# Nanobody side chains at the surface of a META domain protein

The target was a META domain-containing protein from Aquimarina, and the sequence used may be just one domain of it. The site lay mostly on β-strands, which offered nonpolar side chains and accessible backbone groups, with loops supplying the rest.

Target sequence: MGGIRIITIIFATVFMSCHIHAQIDAKLIGKWSLIKIEDSLDTISPPKTANYELIISDTTFSFSVGVNTCGYAAKTIKNTIIGAFAHCTEACCDDKVWKHFEKINYQGDFSLEDDGNTLIIVNQSGKVYLQKID

Starting nanobody (VHH) sequence: EVQLVESGGGLVQAGGSLRLFCAASGFTFSDYYMAWLRQAPGKRREWVALIANNGNTLYADSVKDRFTISRDNAKNTVSLQMNSLKPEDTAIYFCARQDGPKYDLWGQGTQVTVSS

Backbone model:
Amino acid sequence: MGGIRIITIIFATVFMSCHIHAQIDAKLIGKWSLIKIEDSLDTISPPKTANYELIISDTTFSFSVGVNTCGYAAKTIKNTIIGAFAHCTEACCDDKVWKHFEKINYQGDFSLEDDGNTLIIVNQSGKVYLQKID
Amino acid sequence: EVQLVESGGGLVQAGGSLRLFCAASGFTFSDYYMAWLRQAPGKRREWVALIANNGNTLYADSVKDRFTISRDNAKNTVSLQMNSLKPEDTAIYFCARQDGPKYDLWGQGTQVTVSS
């Protein structure tokens, strides 16, 4: 009763390569801290007591707004992020959301600078600057 | 008047197809991303599909490869072709205009009911 039990490994590698395209650029994947937004009139930054982090996975952007978390479903095409606003949580008692929260927009043309540690997104709200957090 | 009006909802058997339409008026339609969202009974509203002003599309995983969003900028319409419908697709479907990080204009919704 001797048998070879190696057959299943080969099929896993084929499926891994079939679903990679049309996803978020791998250089964006990770955790980012919102530094500032340059709008049409001014440069604004979130208060340092607030948690405005962006977490990019292979299909979604997730970002915090006070005690709540919001998300985009997203993909990248060349140097452009296309996103659909999906939802925010509705936890109670979120007394103090940054007054410029509605200017947060993580869609648009992006560039990476500082060896991939600075992400700049250009859109209708202006330029959004993020710093990589490892 | 700035508005979105959905149509095309109805009752369909599981495995069937249905096409929803959304007519837009009162704004420069070709400048905006457009989306379909849905709300099932007792559930929160969820995003279904998006089409950018240049025609690029994005779909929720639950509808990918079954639903197709399209737009006609000359007629100011967006449509949703729904194939291989399942009972869990039963919901009120809303057309919405996306403006940056939010949906700032909504239709009244159209009911889709998928019977088993």

All structures and binding effects described here were predicted by computer, and none was measured in an experiment. Residues are numbered sequentially along each chain, not by an antibody scheme.

In the starting binder, framework residue W47 rested on target A73 and A84. From CDR2, L50 touched target A84, N56 met target I77 and I82, L58 lay along target A73 to K75 and G83, and T57 made a backbone hydrogen bond to target K75. From CDR3, Q98 hydrogen-bonded to the backbone of target G83 and F85, and both Q98 and G100 bonded to target Q107. Binder P101 touched target I104, K102 formed a salt bridge with target E102, and Y103 lay against target F85 while bonding to its backbone.

## The edges of CDR2 and CDR3

Round 1 paired N56D with D99G, and the predicted effect was positive. Binder D56 still met target I77 and I82, and position 99 still only grazed target Q124. Elsewhere, binder Y33 gained contact with target I82 and P101 with target F63 and E102, while L58 left target G83 and K102 lost its salt bridge. A flexible glycine may have let CDR3 settle differently, but neither replacement was tested alone. Both were carried forward in the current lead.

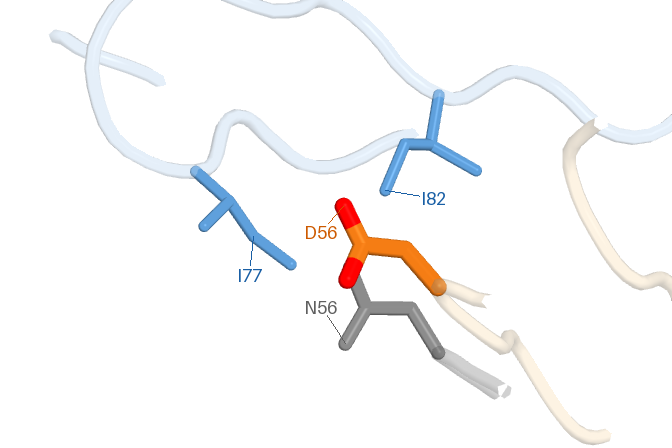
N56D beside target I77 and I82, with the old side chain in gray, the new one in orange and target residues in blue. Here and below, any dashes link polar atoms that lie close in one sampled model; the discussion ignores those that don't recur across predictions.

## Position 33 and the surface around target I82 and F85

Round 2 tried Y33N and K102P, which scored below the current lead. Binder Y33 had leaned on target I82 and Q107 and bonded to the backbone of target I81, whereas asparagine only bonded to Q107. Binder K102 had lain against target F85 and C88, and proline kept only C88. The backbone bond from binder G100 to target Y72 also disappeared, perhaps because proline restricted the loop.

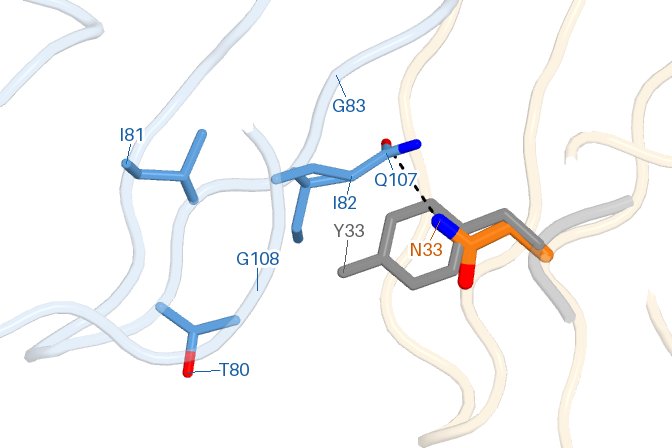
Y33N with target I81, I82 and Q107.

Round 3 combined Y33T, L50G and K102G, and predicted binding was much weaker. No reliable placement on the target emerged, so the new contacts were unknown. The replacements removed the ring beside target I82, the leucine over target G83 and A84, and the lysine chain along target F85 and C88, plausibly too much packing surface to give up at once.

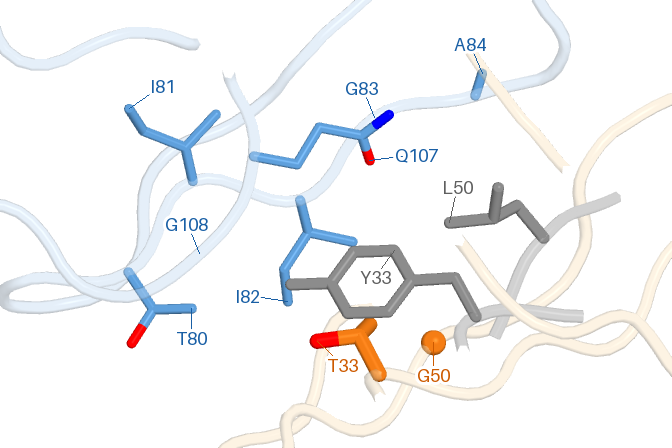
Y33T and L50G near target I82, G83, A84 and Q107.

In round 4, Y33F, T57Y and Q98T ranked far worse, again leaving the complex uncertain. Binder Q98 had bonded to target G83, F85 and Q107, a span that the shorter threonine probably could not cover. However, position 33 also lost its hydroxyl, and position 57 gained bulk beside its backbone bond to target K75, so the cause was not isolated.

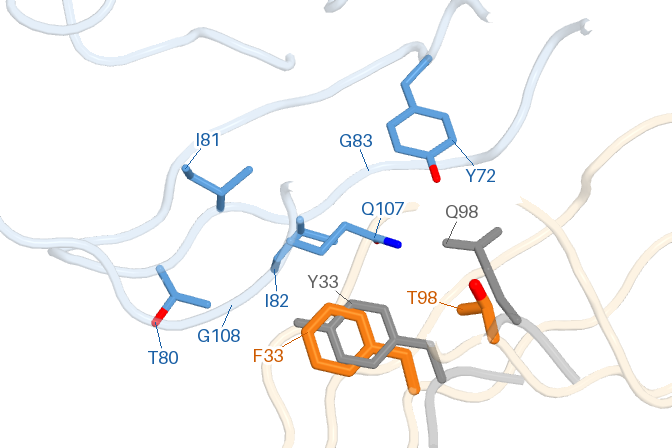
Y33F and Q98T among target Y72, I81, I82, G83 and Q107.

Round 5 introduced L50W and K102L, together predicted to weaken binding greatly. The binder could not be placed with confidence. Tryptophan may have been too large for the space over target G83 and A84, while leucine exchanged the long, charged chain beside target F85 and C88 for a branched, neutral one.

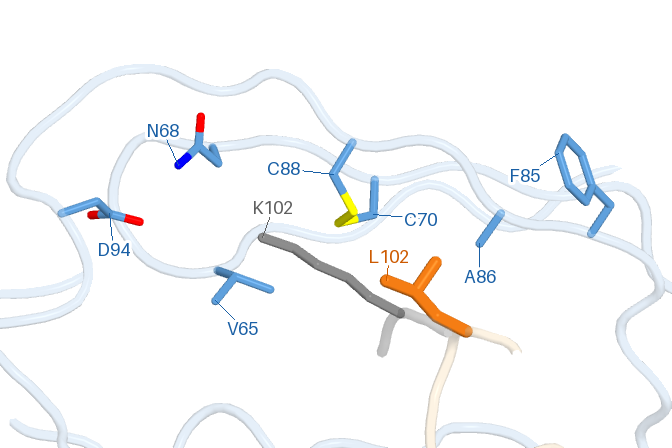
K102L near target V65, C70, F85 and C88.

For Y33T with K102Y, in round 6, the predicted effect was negative. Binder Y102 reached target V65, C70 and F101 as well as F85 and C88, and hydrogen-bonded to target D94. Meanwhile, T33 held none of the former tyrosine's contacts, and binder D56 left target I82. Losses there may have outweighed the added packing, or the new ring may itself have been unfavorable.

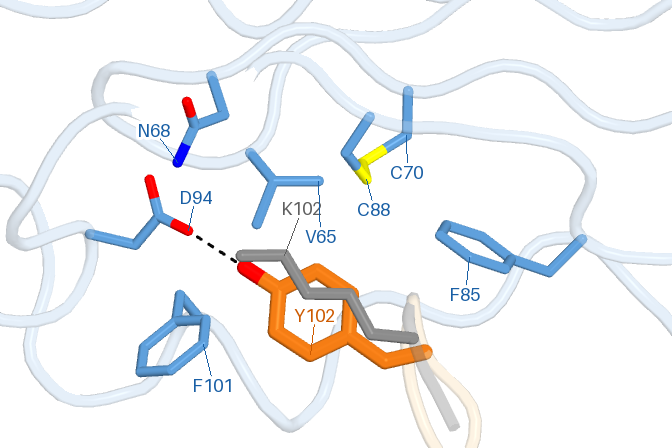
K102Y with target V65, C70, F85, C88, D94 and F101.

Round 7 tested N54T alone, and predicted binding was essentially unchanged. Binder N54 had no lasting contact, and threonine only brushed target I82. Binder A52 and L58 gained contact with that isoleucine, but Y33 lost its bond to target I81, and L58 traded target A73 for G83. These shifts may have cancelled out, and the current lead stayed as it was.

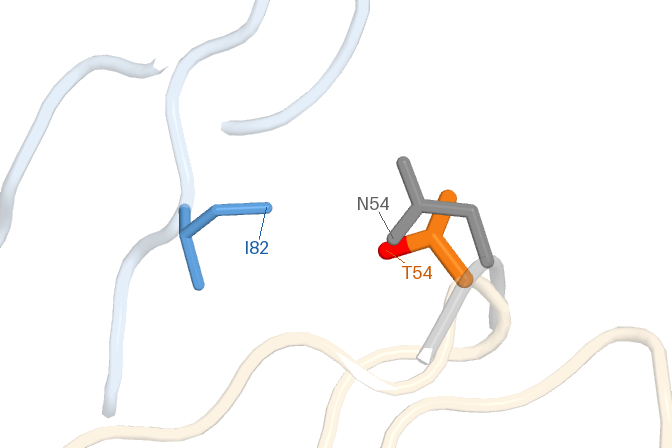
N54T beside target I82.

Round 8 brought D31S, Y33H and K102R, and the design scored above the current lead. All three positions made less contact: S31 no longer grazed target Q124, H33 only skimmed target G83 and Q107, and R102 kept target F85 without C88. Binder A52 and L58 closed onto target I82, although similar shifts had brought no gain in round 7. The contacts therefore did not readily explain the result. All three replacements were carried forward.

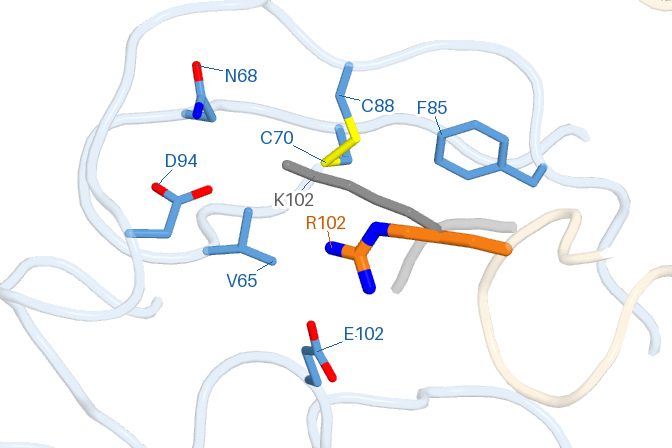
K102R near target F85, C88, D94 and E102.

## CDR3 beside target Y72 and F85

With L58Q, P101Y and Y103W in round 9, predicted binding was far weaker, and no dependable complex was obtained. Glutamine put a polar group where binder L58 had covered target A74, K75, I82 and G83. Larger rings also replaced P101, which had met target Y72 and N105, and Y103, the partner of target F85. Any of these could have disturbed the fit.

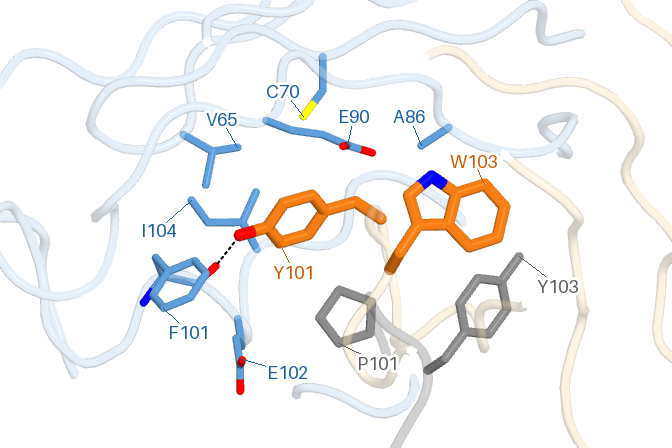
P101Y and Y103W near target V65, C70, A86, E90 and F101.

Round 10 made the single reversal R102K, with a neutral predicted effect. Lysine lay against target F85 just as arginine had, so either long, positively charged side chain seemed to serve. This suggested that the gain in round 8 came from D31S, Y33H or both. The current lead kept R102.

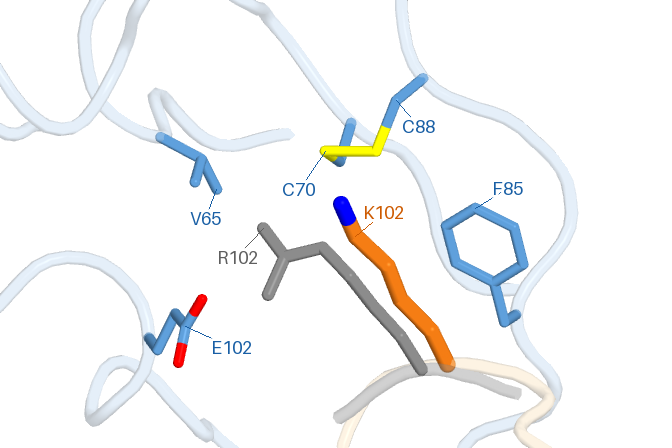
R102K with target F85, C88 and E102.

Round 11 isolated P101Y, which ranked worse. Proline had made a backbone bond to target Y72 and touched target N105. Tyrosine instead reached a nonpolar cluster of target F63, V65, C70, C88 and F101. The wider contact apparently did not repay the loss of the backbone bond or of proline's hold on the loop's shape.

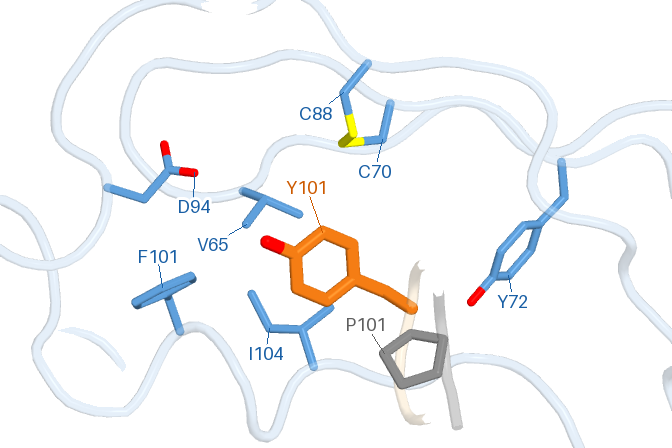
P101Y among target V65, C70, Y72, C88 and F101.

## CDR2 and CDR3 along the strands

In round 12, L50M, L58Y and G100A had a strongly negative predicted effect, and the binder's position became uncertain. The leucines had fitted against target A84 and the patch around target A74 and I82, where longer or bulkier groups may have fitted poorly. Alanine could also have strained the backbone that bonded to target Q107, since it allows fewer conformations than glycine.

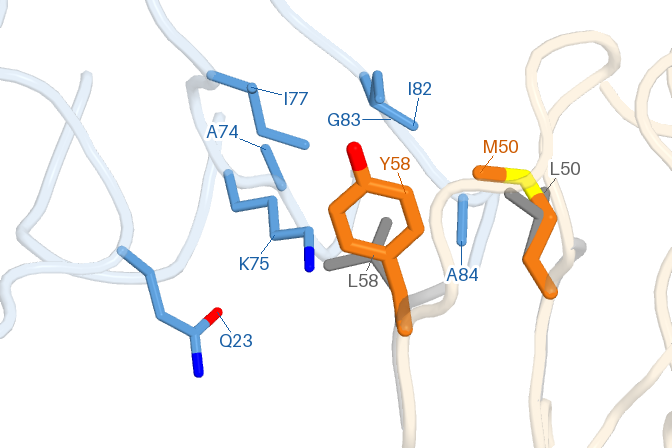
L58Y and L50M, laid onto the earlier design's pose, near target A74, K75, I82 and A84.

Round 13 tried L50F and L58F, a pair predicted to weaken binding. Binder F50 still touched target A84, while F58 kept target A74, K75 and I82, added A73 and A84, and lost G83. The contacts showed no obvious defect, though rigid rings may have matched this alanine-rich surface less well than leucines.

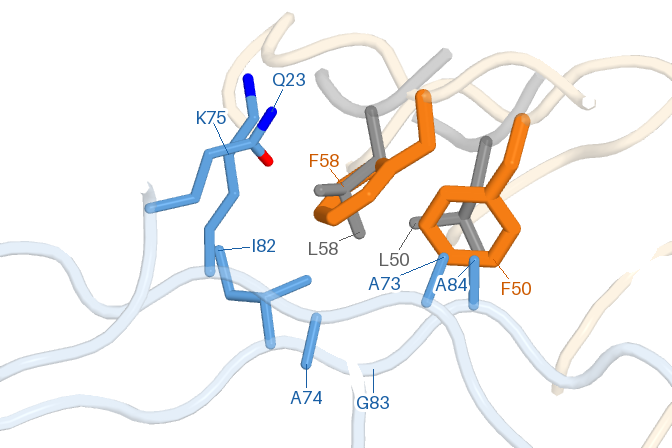
L58F and L50F beside target A73, A74, K75, I82 and A84.

T57D and Y103N, in round 14, scored far below the current lead. Binder D57 preserved the backbone bond to target K75, but N103 lost both the packing and the hydrogen bond at target F85. The binder shifted, and its G100 no longer bonded to target Q107. Losing the tyrosine was the likelier cause, although the new charge at position 57 could have contributed.

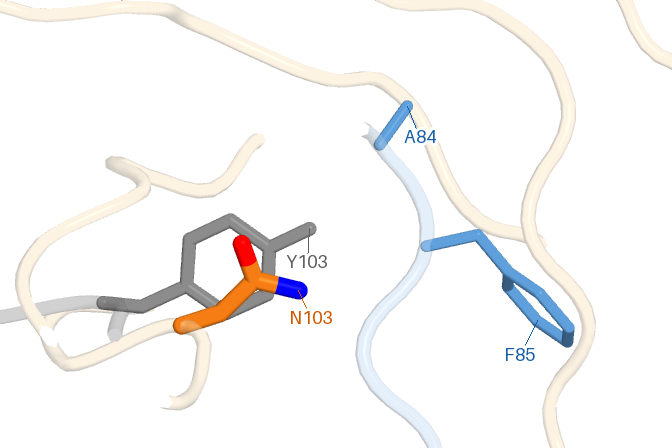
Y103N beside target A84 and F85.

Round 15 returned to N54T, and predicted binding was stronger. Both asparagine and threonine only grazed target I82, so the contacts did not account for the gain. The same replacement had been neutral before positions 31, 33 and 102 changed, suggesting that its value depended on the surrounding sequence. T54 joined the current lead.

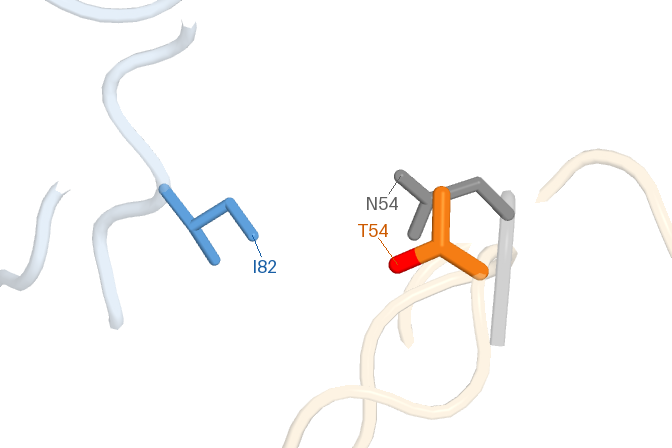
N54T next to target I82.

Round 16 combined T57L, L58T and Y103K and ranked far worse, with no trustworthy arrangement of the two proteins. Threonine offered less nonpolar surface than L58 had laid across target A74 and I82, and lysine removed the ring beside target F85. Those losses could not be separated from the change at position 57, which had bonded to target K75.

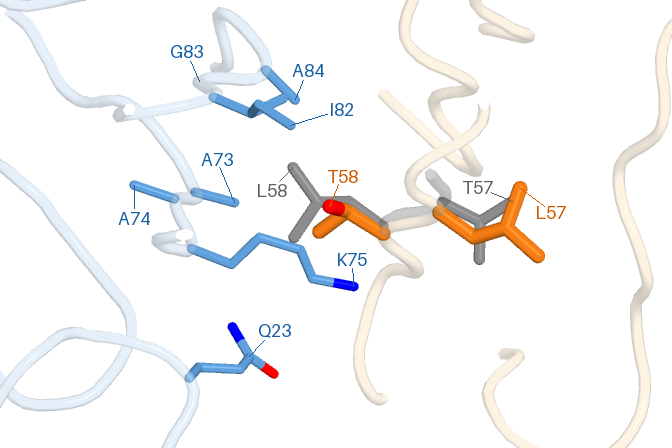
L58T and T57L, laid onto the earlier design's pose, near target A74, K75, I82 and G83.

The predicted effect of D56V, in round 17, was negative. Valine touched target I77 and I82 just as aspartate had, but binder L58 lost contact with I82. Although a nonpolar residue might seem suited to isoleucines, valine's branching near the backbone may have unsettled CDR2, or a polar group may have suited this position better.

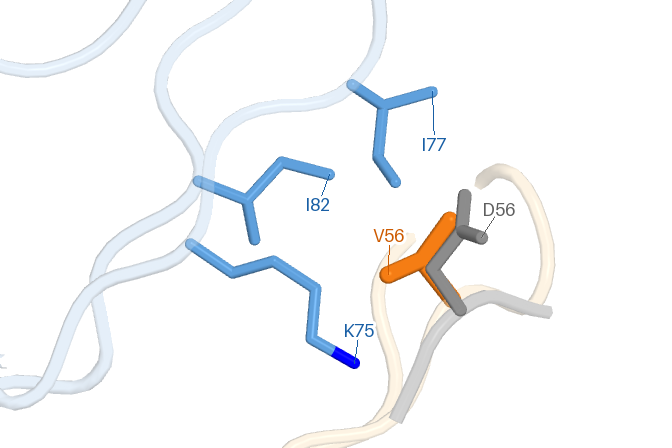
D56V with target K75, I77 and I82.

Round 18 paired T57N with P101I, and predicted binding was much weaker. Binder N57 retained the backbone bond to target K75. I101 touched target Y72 but no longer bonded to it, and it left target N105. As in round 11, this pointed toward a role for proline, though T57N may have shared responsibility.

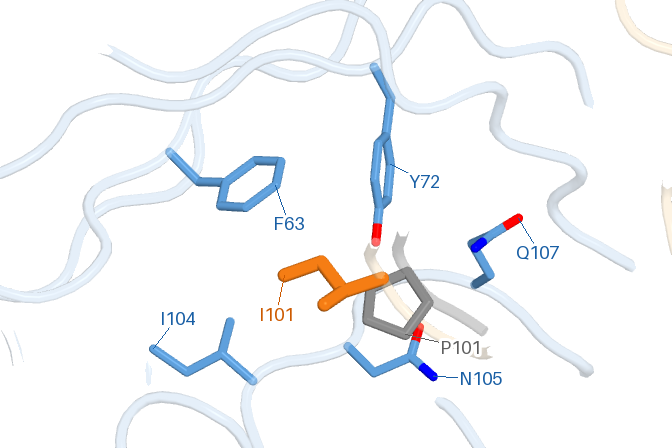
P101I near target F63, Y72, I104, N105 and Q107.

## The interface as a whole

The best design came from round 15 and ranked far better than the start, with a confidently predicted interface. It carried D31S, Y33H, N54T, N56D, D99G and K102R.

Final sequence: EVQLVESGGGLVQAGGSLRLFCAASGFTFSSYHMAWLRQAPGKRREWVALIANTGDTLYADSVKDRFTISRDNAKNTVSLQMNSLKPEDTAIYFCARQGGPRYDLWGQGTQVTVSS

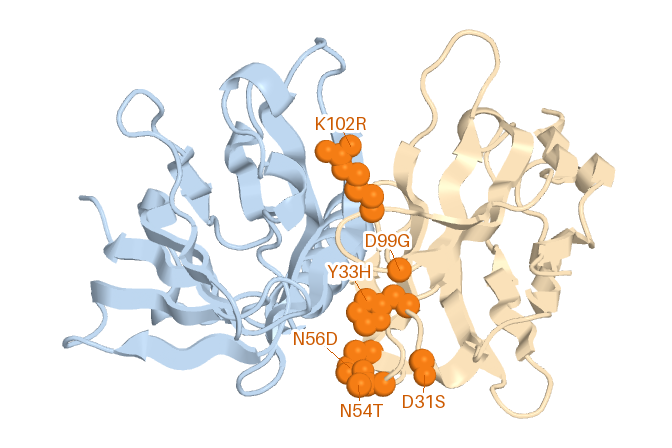
The final complex, with the target in pale blue, the binder in pale orange and side chains that differ from the start as orange spheres.

The predictions favored a binder that covered the strands with nonpolar side chains: W47 and L50 at target A84, A52 at target I82, and L58 across target A74, K75, I82 and G83. Nearby, aspartate was preferred to valine at binder position 56, and threonine at 54 helped in the later background. Hydrogen bonds involving backbone groups tied binder T57 to target K75, Q98 to target G83 and F85, G100 to target Q107, and P101 to target Y72.

In CDR3, the favored pattern was proline at 101, arginine or lysine at 102, and tyrosine at 103 against target F85. Histidine at 33 was accommodated despite its light contact. The predictions argued against replacing P101 and, on the evidence of combined replacements only, against resizing L50 or L58, shortening Q98 or giving up Y103. Aromatic replacements that added contacts did not yield better-ranked designs, and the predicted gains came from changes around a preserved core.